Student: An arginine on one of the target's strands stands out at this site, with several antibody side chains gathered around it. The target is a DUF2849 domain-containing protein from Gammaproteobacteria, possibly just one domain of it.

Target sequence: MKKLLVIRNQNNHYLGRHGEWLDGSHVSALFRTEHRDAALNELFETNIRDFDLRGEILECEIDKHGYPVVELINPIAAVPDAMPATERAGGEALADDNTAT

Starting antibody Fv: VH: DVQLQESGPSLVKPSQTLSLTCSVTGDPLLAPHLSWIRKFPGNRLEYMGYVNLIGGTGYNPSLKSRISITRDTSKNQYYLDLNSVTTEDTATYYCANDFGEYWGQGTLVTVSA VL: DIVLTQSPATLSVTPGNSVSLSCRASQSISNNLHWYQQKSHESPRLLIKYANTLVSGIPSRFSGSGSGTDFTLSINSVETEDFGMYFCQQPNSKISTFGGGTKLEIK

Here is the predicted structure of the unmutated complex.
Amino acid sequence: MKKLLVIRNQNNHYLGRHGEWLDGSHVSALFRTEHRDAALNELFETNIRDFDLRGEILECEIDKHGYPVVELINPIAAVPDAMPATERAGGEALADDNTAT
Amino acid sequence: DVQLQESGPSLVKPSQTLSLTCSVTGDPLLAPHLSWIRKFPGNRLEYMGYVNLIGGTGYNPSLKSRISITRDTSKNQYYLDLNSVTTEDTATYYCANDFGEYWGQGTLVTVSA
Amino acid sequence: DIVLTQSPATLSVTPGNSVSLSCRASQSISNNLHWYQQKSHESPRLLIKYANTLVSGIPSRFSGSGSGTDFTLSINSVETEDFGMYFCQQPNSKISTFGGGTKLEIK
Repeated sequence: MKKLLVIRNQNNHYLGRHGEWLDGSHVSALFRTEHRDAALNELFETNIRDFDLRGEILECEIDKHGYPVVELINPIAAVPDAMPATERAGGEALADDNTAT
Repeated sequence: DVQLQESGPSLVKPSQTLSLTCSVTGDPLLAPHLSWIRKFPGNRLEYMGYVNLIGGTGYNPSLKSRISITRDTSKNQYYLDLNSVTTEDTATYYCANDFGEYWGQGTLVTVSA
Repeated sequence: DIVLTQSPATLSVTPGNSVSLSCRASQSISNNLHWYQQKSHESPRLLIKYANTLVSGIPSRFSGSGSGTDFTLSINSVETEDFGMYFCQQPNSKISTFGGGTKLEIK
């Protein structure tokens, strides 16, 4: 069985495709890779941007749509607006194309 | 799988520096960061601090002036240095990943004149 | 600092009976509470993470509940291998703290 690698932080939130921390309720938004060296490199680069990060790389099963199967451990309260967890002034989202893949 | 093992002296004199090593073997993806925890004779646990993948640290404020946690990625080793020890630093010292899933066996360090 | 207060300090039980161990936080910590078991001469063993999530490989007789400031570890039908120390931990993103522990011993 092929496995995907995702990155989880000390708060049981998962790294998003655009560098945000997500609870995993929208699995299509998560960073994922099949390659261990790519996952380790991404954890390293994320740690540079988040100095206090204590992150880990997790192997996940793949669902029937090709997305990672992850545990929803620490939910984030939904923002009622269309804005995602990462936001910036003057826009819908910070460099984030918030569409499902 | 990953395995953690503490090593270092079992006896240290007051005012000296306590230096311990945590050796990590197995899958490096399972322990990208590491924490030190100690257990005092009364079964009280104390989180001492961590070092992450890029060498960033966080220390317990009660220890901040005396503690240093470092890593050597080429050796897969992590180090605890605790300066100016007293008998109150007598404890069993553990290294662990911060998610609490992997712990070393612990090493008893006695601080005695 | 977040103080975790565990009670009782010692709990005596006959194998086969069920018990509950308490951990109370000095301020709300949401669900950020872990439970560990530590037997004599062994390292701590993670049982429950985030108040109620059972760790893979831990027997289902262990369960956790609570949120905010009041948390409970329950052991249904205690077995002889369950005797030892139990600790709660709040895994703060910067500095974690532990409760004082509850000793579970045979009655």

Tutor: That arginine is R54. Target residues carry no prefix, while H: and L: mark the antibody's heavy and light chains, each numbered sequentially. All structures and binding effects here are computed rather than measured, so they may be mistaken.

Student: The first step is H:H33V, in CDR-H1. Which binds more strongly, the variant or the starting design?

Tutor: The variant, by a large predicted margin, so it becomes the current lead. The histidine lies against R54 and G55. Valine keeps the R54 contact and the pose shifts, with H:D98 no longer nestling against that arginine. Perhaps a compact side chain lets the antibody settle better on the strand, though the contacts alone don't explain so large a gain.

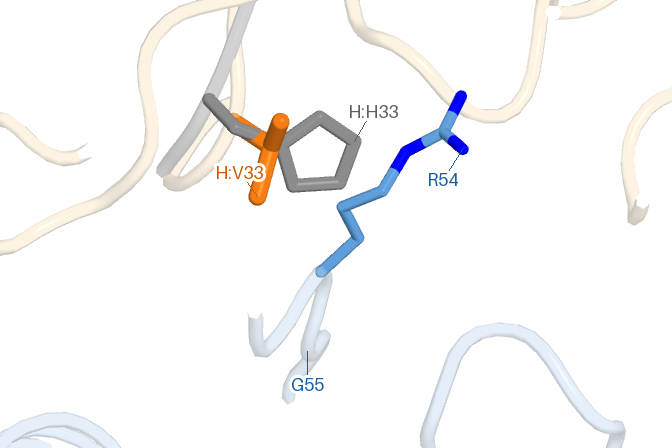
H:H33V beside R54 and G55, with the old side chain gray, the new one orange and target residues blue. Dashes in these pictures mark polar contacts in a single prediction; only those that persist from model to model count as bonds in the text.

Student: With H:G56D in CDR-H2, would the binder hold on more firmly than the current lead?

Tutor: No, less firmly, the prediction says. Glycine only grazes F51. Aspartate rests against that ring but brings its negative charge close to D52, and the repulsion probably outweighs the added contact.

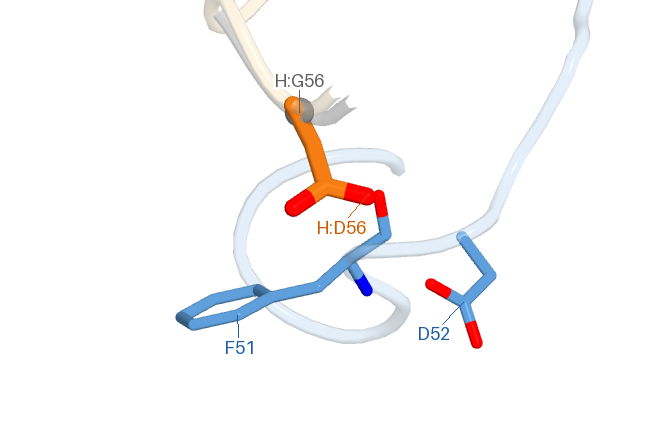
H:G56D with target residues F51 and D52.

Student: What is the verdict on H:N52M, in the same loop?

Tutor: Predicted to be severely detrimental. The asparagine hydrogen-bonds to the backbone of F51 and L53, which methionine's side chain cannot do in the same way. The variant has no reliable modelled placement, so losing that anchor is a plausible cause rather than a visible one.

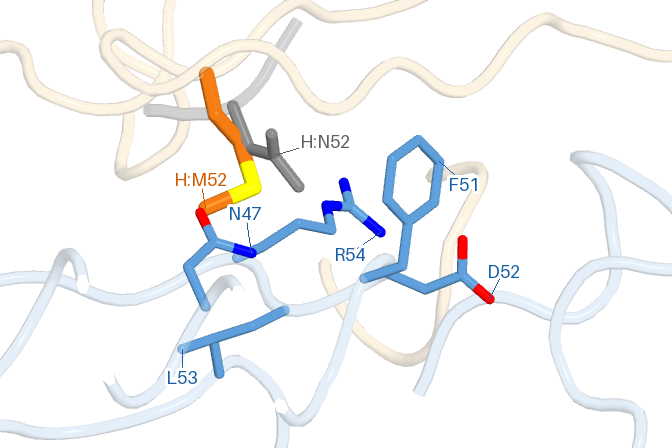
H:N52M laid onto the earlier design's pose, near N47, F51 and L53.

Student: Does H:G56K make the binder less sticky?

Tutor: No, it should be about equally sticky, by prediction. Lysine reaches F51, which glycine hardly meets, and forms a salt bridge with D52. A positive charge seems tolerated where a negative one is costly, but an exposed ion pair may not repay the loss of water around it. Glycine stays.

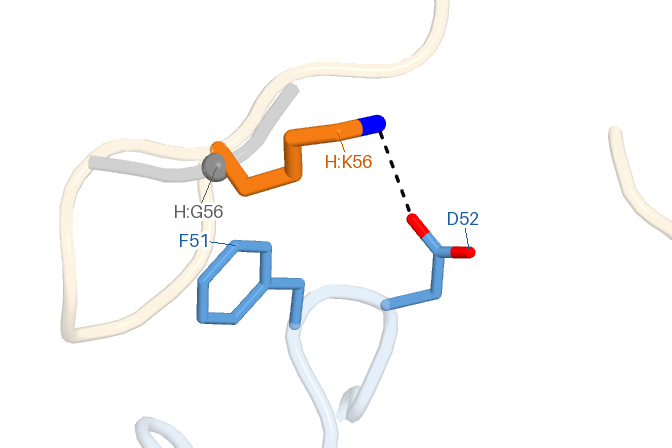
H:G56K with target residues F51 and D52.

Student: Does H:T57S, next along CDR-H2, leave binding intact?

Tutor: Yes, predicted binding is essentially untouched. Threonine skims F51, and serine skims F51 and D52, so the missing methyl group apparently does little. The current lead stands.

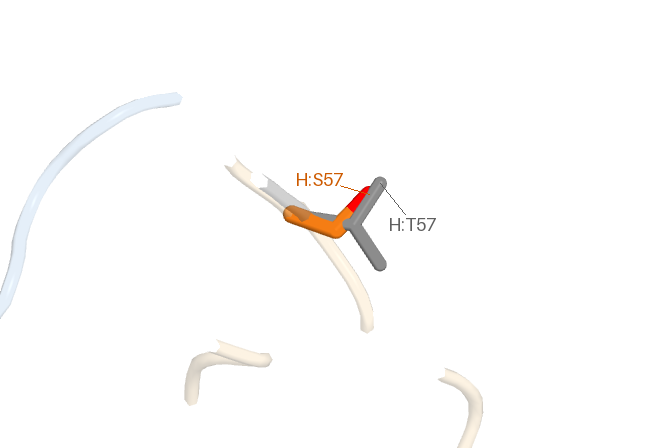
H:T57S, with no target residue close enough to be drawn.

Student: What happens to binding with H:D98G in CDR-H3 and L:P91A in CDR-L3 together?

Tutor: It is predicted to fall sharply. H:D98 forms a salt bridge with R54, which L:P91 only brushes, and the variant finds no dependable pose. Removing the arginine's charge partner is the obvious suspect, but both substitutions could also loosen their loops, and their effects can't be separated.

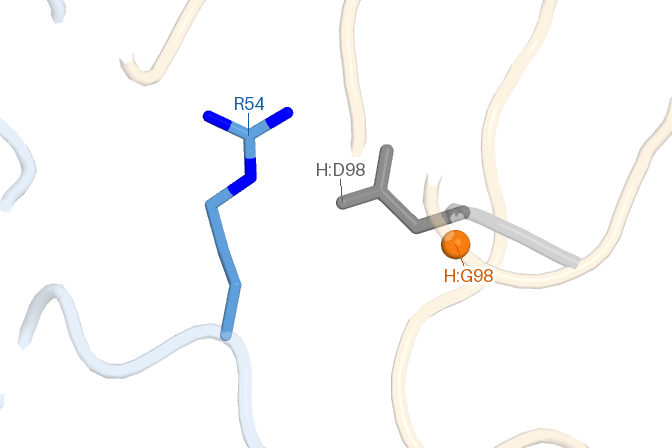
H:D98G laid onto the earlier design's pose, beside R54.

Student: How does H:N52P with H:G58N, both in CDR-H2, rank against the current lead?

Tutor: The current lead is predicted to bind far more strongly, and the variant's placement is uncertain. Proline cannot supply the asparagine's hydrogen bonds to F51 and L53, and it constrains the loop. H:G58 has no lasting target contact. The result echoes H:N52M, although the second substitution may contribute.

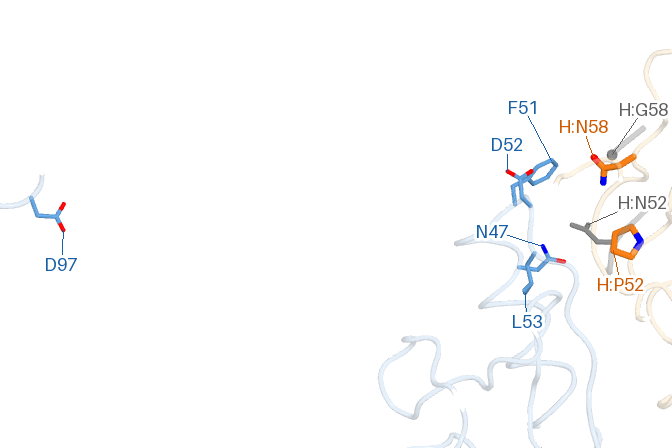
H:N52P and H:G58N, with target residues including N47, F51, D52 and L53.

Student: Would L:N32F in CDR-L1, together with L:N92K in CDR-L3, give a firmer hold?

Tutor: Yes, the modelled hold is firmer, and this becomes the current lead. L:32 trades a hydrogen bond with N12 for a ring lying against N11 and N74. L:92 gives up its bond to the Q10 backbone and its contact with N11. Elsewhere, H:F99 meets N9, L:K49 pairs with E71 and L:K94 with D52, while H:Y47 loses its bond to R54. The gain may come from this wider resettling, and neither substitution can take sole credit.

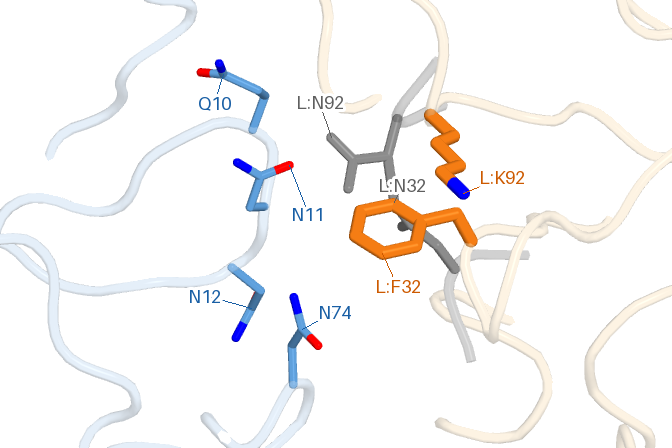
L:N32F and L:N92K with Q10, N11, N12 and N74.

Student: And the verdict on H:I54L in CDR-H2, combined with the reversion L:F32N?

Tutor: Detrimental in the prediction. Isoleucine fits against F44, N47, I48 and F51. Leucine bonds to N47 through its backbone but no longer reaches F51, while L:N32 drops the contacts with N11 and N74. Some hydrogen bonds appear elsewhere, but the L:K94 bridge to D52 goes. Poorer packing at either position could be responsible.

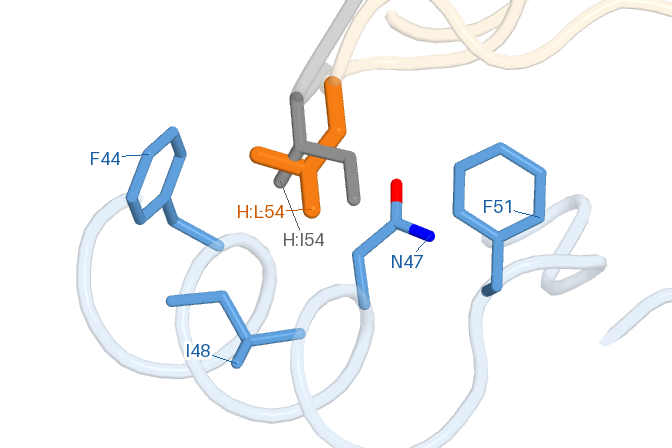
H:I54L with F44, N47, I48 and F51.

Student: Is the binder less sticky with H:F99W in CDR-H3 plus L:F32V?

Tutor: Yes, it is expected to be less sticky. H:F99 lies across N9, Q10 and E56, whereas tryptophan keeps only E56. Valine at L:32 makes no stable contact, and the L:K49 bridge to E71 and a bond from L:N31 to the I73 backbone disappear. The larger ring may fit poorly, but this step doesn't isolate it.

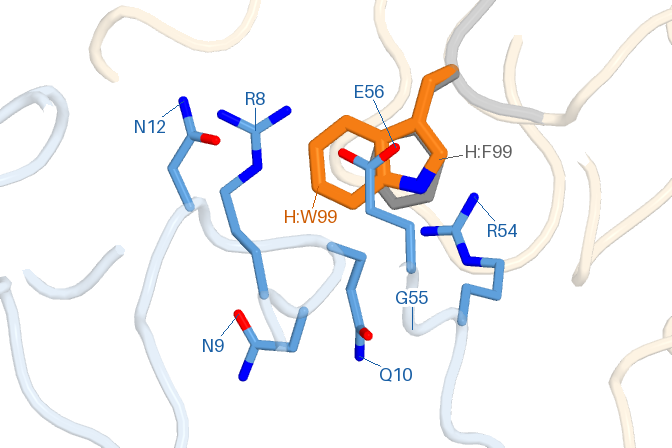
H:F99W with target residues including N9, Q10 and E56.

Student: Does H:D98E leave binding intact?

Tutor: Yes, the computed binding barely moves. Glutamate preserves the salt bridge with R54, leans on R54 and E56, and bonds to E56 through the backbone, while H:F99 loses N9. Either acid seems able to serve the arginine. Aspartate stays.

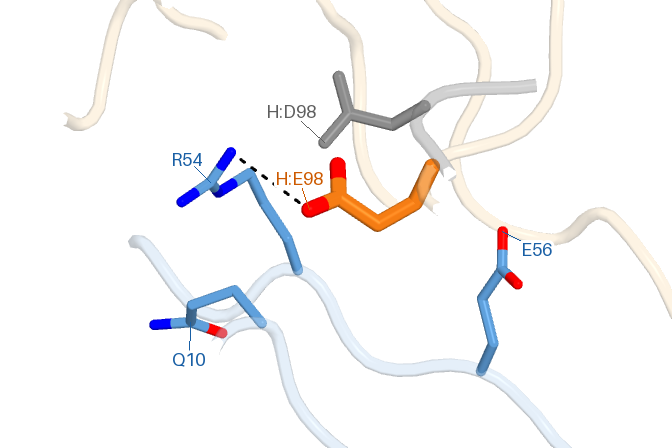
H:D98E with Q10, R54 and E56.

Student: What happens with H:D27E, in CDR-H1?

Tutor: Predicted binding stays put, so it isn't kept. Both acids form a salt bridge with R36, on the target's helix. The longer one also approaches the like-charged E59, at no evident net cost.

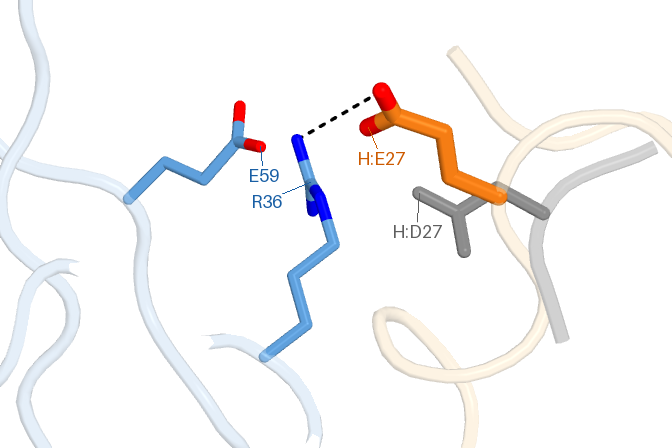
H:D27E with R36 and E59.

Student: Which binds more strongly, H:I54N or the current lead?

Tutor: The current lead, by a wide predicted margin. Asparagine still touches N47 and I48 and makes a backbone bond to N47, but it loses both aromatic rings, F44 and F51. This substitution comes alone, so it is good evidence that this largely greasy patch prefers a hydrophobic partner.

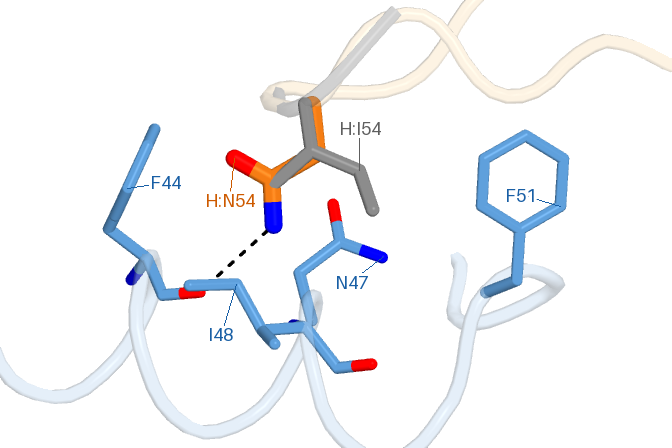
H:I54N with F44, N47, I48 and F51.

Student: Would L:F32P hold the target more firmly?

Tutor: No, about as firmly as before, in the model. Proline touches I73 instead of N11 and N74. Neighboring L:N31 leaves the I73 backbone to bond with that of Q10 and rest on N11, and H:Y47 regains R54. These shifts may compensate, so the aromatic ring looks dispensable, though the current lead keeps it.

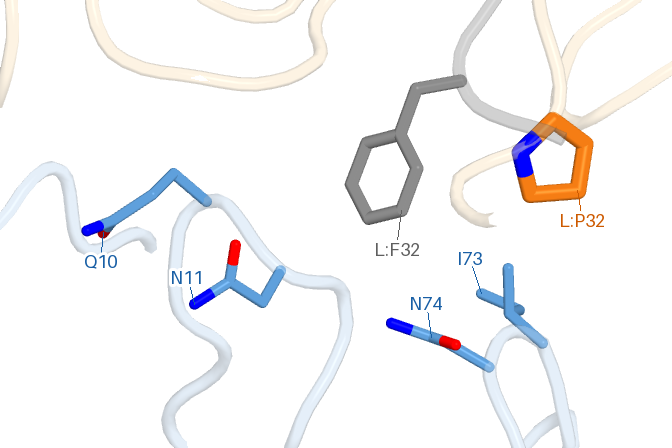
L:F32P with Q10, N11, I73 and N74.

Student: What is the verdict on H:E101Y in CDR-H3 with L:S93E in CDR-L3?

Tutor: Predicted neutral, and neither is carried forward. Tyrosine removes a negative charge near E56 but scarcely reaches R8. At L:93, serine and glutamate alike only graze R54. L:Y50 gains a bond to the Q10 backbone, yet the pair brings no net benefit.

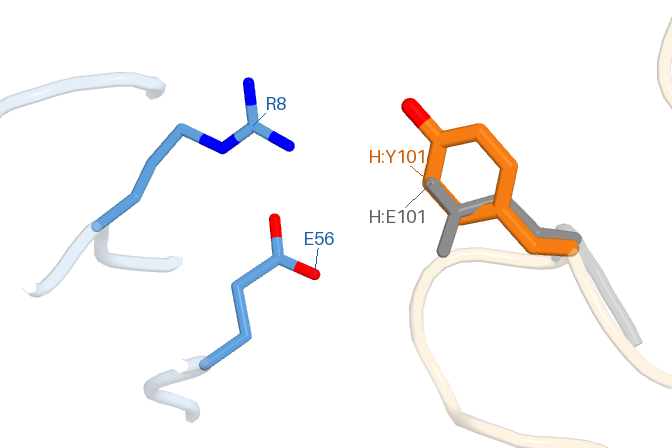
H:E101Y with R8 and E56.

Student: Does H:N52R make the binder less sticky?

Tutor: Yes, far less sticky, according to the prediction. Arginine keeps backbone bonds to F51 and L53, adds N47 and D50, and lies against F51. But H:L53 loses its bond to N47, H:I54 loses F51 and L:F32 loses N74. Its bulk probably displaces its neighbors. With methionine and proline in mind, this position seems to need both hydrogen bonding and small size.

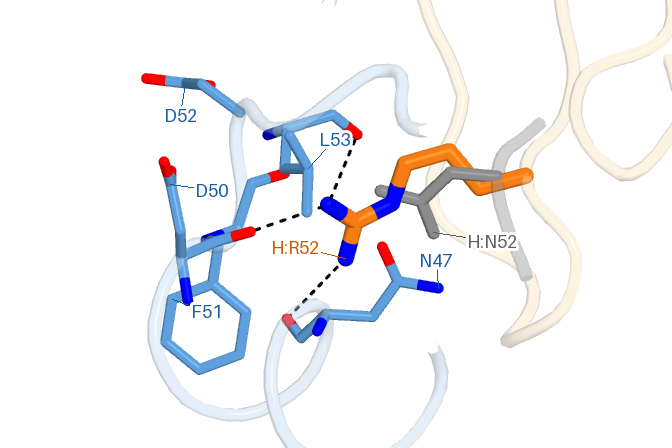
H:N52R with target residues including N47, D50, F51 and L53.

Student: Does H:L29F, in CDR-H1, leave binding intact?

Tutor: Yes, the predicted strength is much the same, and leucine stays. Leucine sits against R36 and L40. Phenylalanine keeps R36 and swaps L40 for L5 and I57, apparently exchanging one hydrophobic surface for another of similar value.

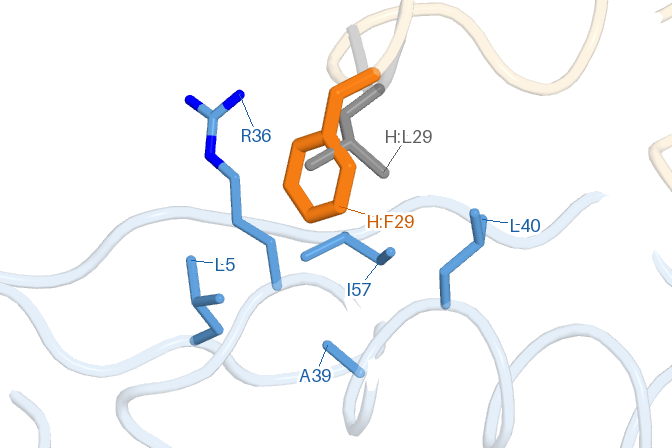
H:L29F with target residues including L5, R36, L40 and I57.

Student: What happens to binding with H:P32Q, in the same loop?

Tutor: It is predicted to go up, making this the current lead. Proline touches L43 and E56. Glutamine keeps L43 and makes a backbone hydrogen bond with E56, while H:L29 reaches I57 and H:L30 meets I57 and E59. Replacing proline frees a backbone NH and relaxes the loop, which may let it lie closer along the strand. The benefit need not come from glutamine's side chain.

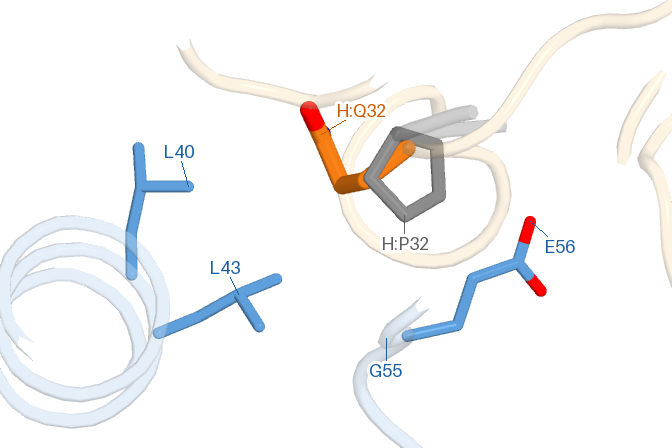
H:P32Q with L40, L43, G55 and E56.

Student: Which design is best overall?

Tutor: That one, carrying H:H33V, H:P32Q, L:N32F and L:N92K. It has a confidently modelled interface and is predicted to bind far better than the start.

Final sequence: VH: DVQLQESGPSLVKPSQTLSLTCSVTGDPLLAQVLSWIRKFPGNRLEYMGYVNLIGGTGYNPSLKSRISITRDTSKNQYYLDLNSVTTEDTATYYCANDFGEYWGQGTLVTVSA VL: DIVLTQSPATLSVTPGNSVSLSCRASQSISNFLHWYQQKSHESPRLLIKYANTLVSGIPSRFSGSGSGTDFTLSINSVETEDFGMYFCQQPKSKISTFGGGTKLEIK

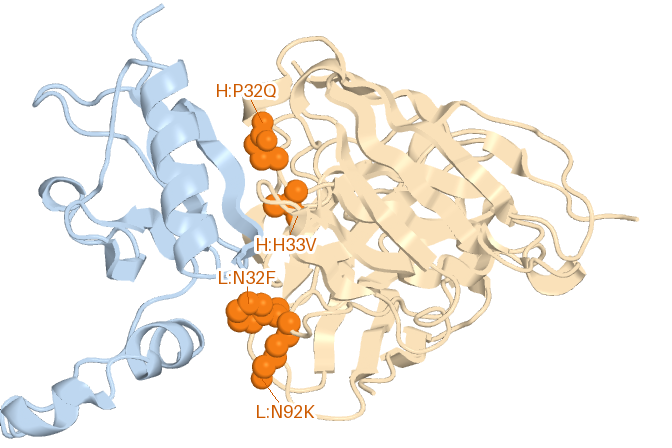
The whole final complex, with the target pale blue, the binder pale orange and side chains that differ from the start as orange spheres.

Student: So what does this target want from a binder?

Tutor: The predictions favor a small hydrogen-bonding asparagine at H:52 for the backbone of F51 and L53, and hydrophobic isoleucine at H:54 for F44, I48 and F51. Along the strand from R54 to E59, they favor compact valine at H:33 and glutamine over proline at H:32. Acids of either length suit H:98 facing R54 and H:27 facing R36, and leucine or phenylalanine suits H:29. With less certainty, because the evidence comes from paired substitutions, they favor keeping H:F99 and combining L:K92 with phenylalanine or proline at L:32.

They argue against a bulky or non-bonding residue at H:52, a polar one at H:54, an acid at H:56 beside D52 and, probably, leaving R54 without its acidic partner. An extra salt bridge or hydrogen bond is no guarantee of better predicted binding, especially if it disturbs the packing around it.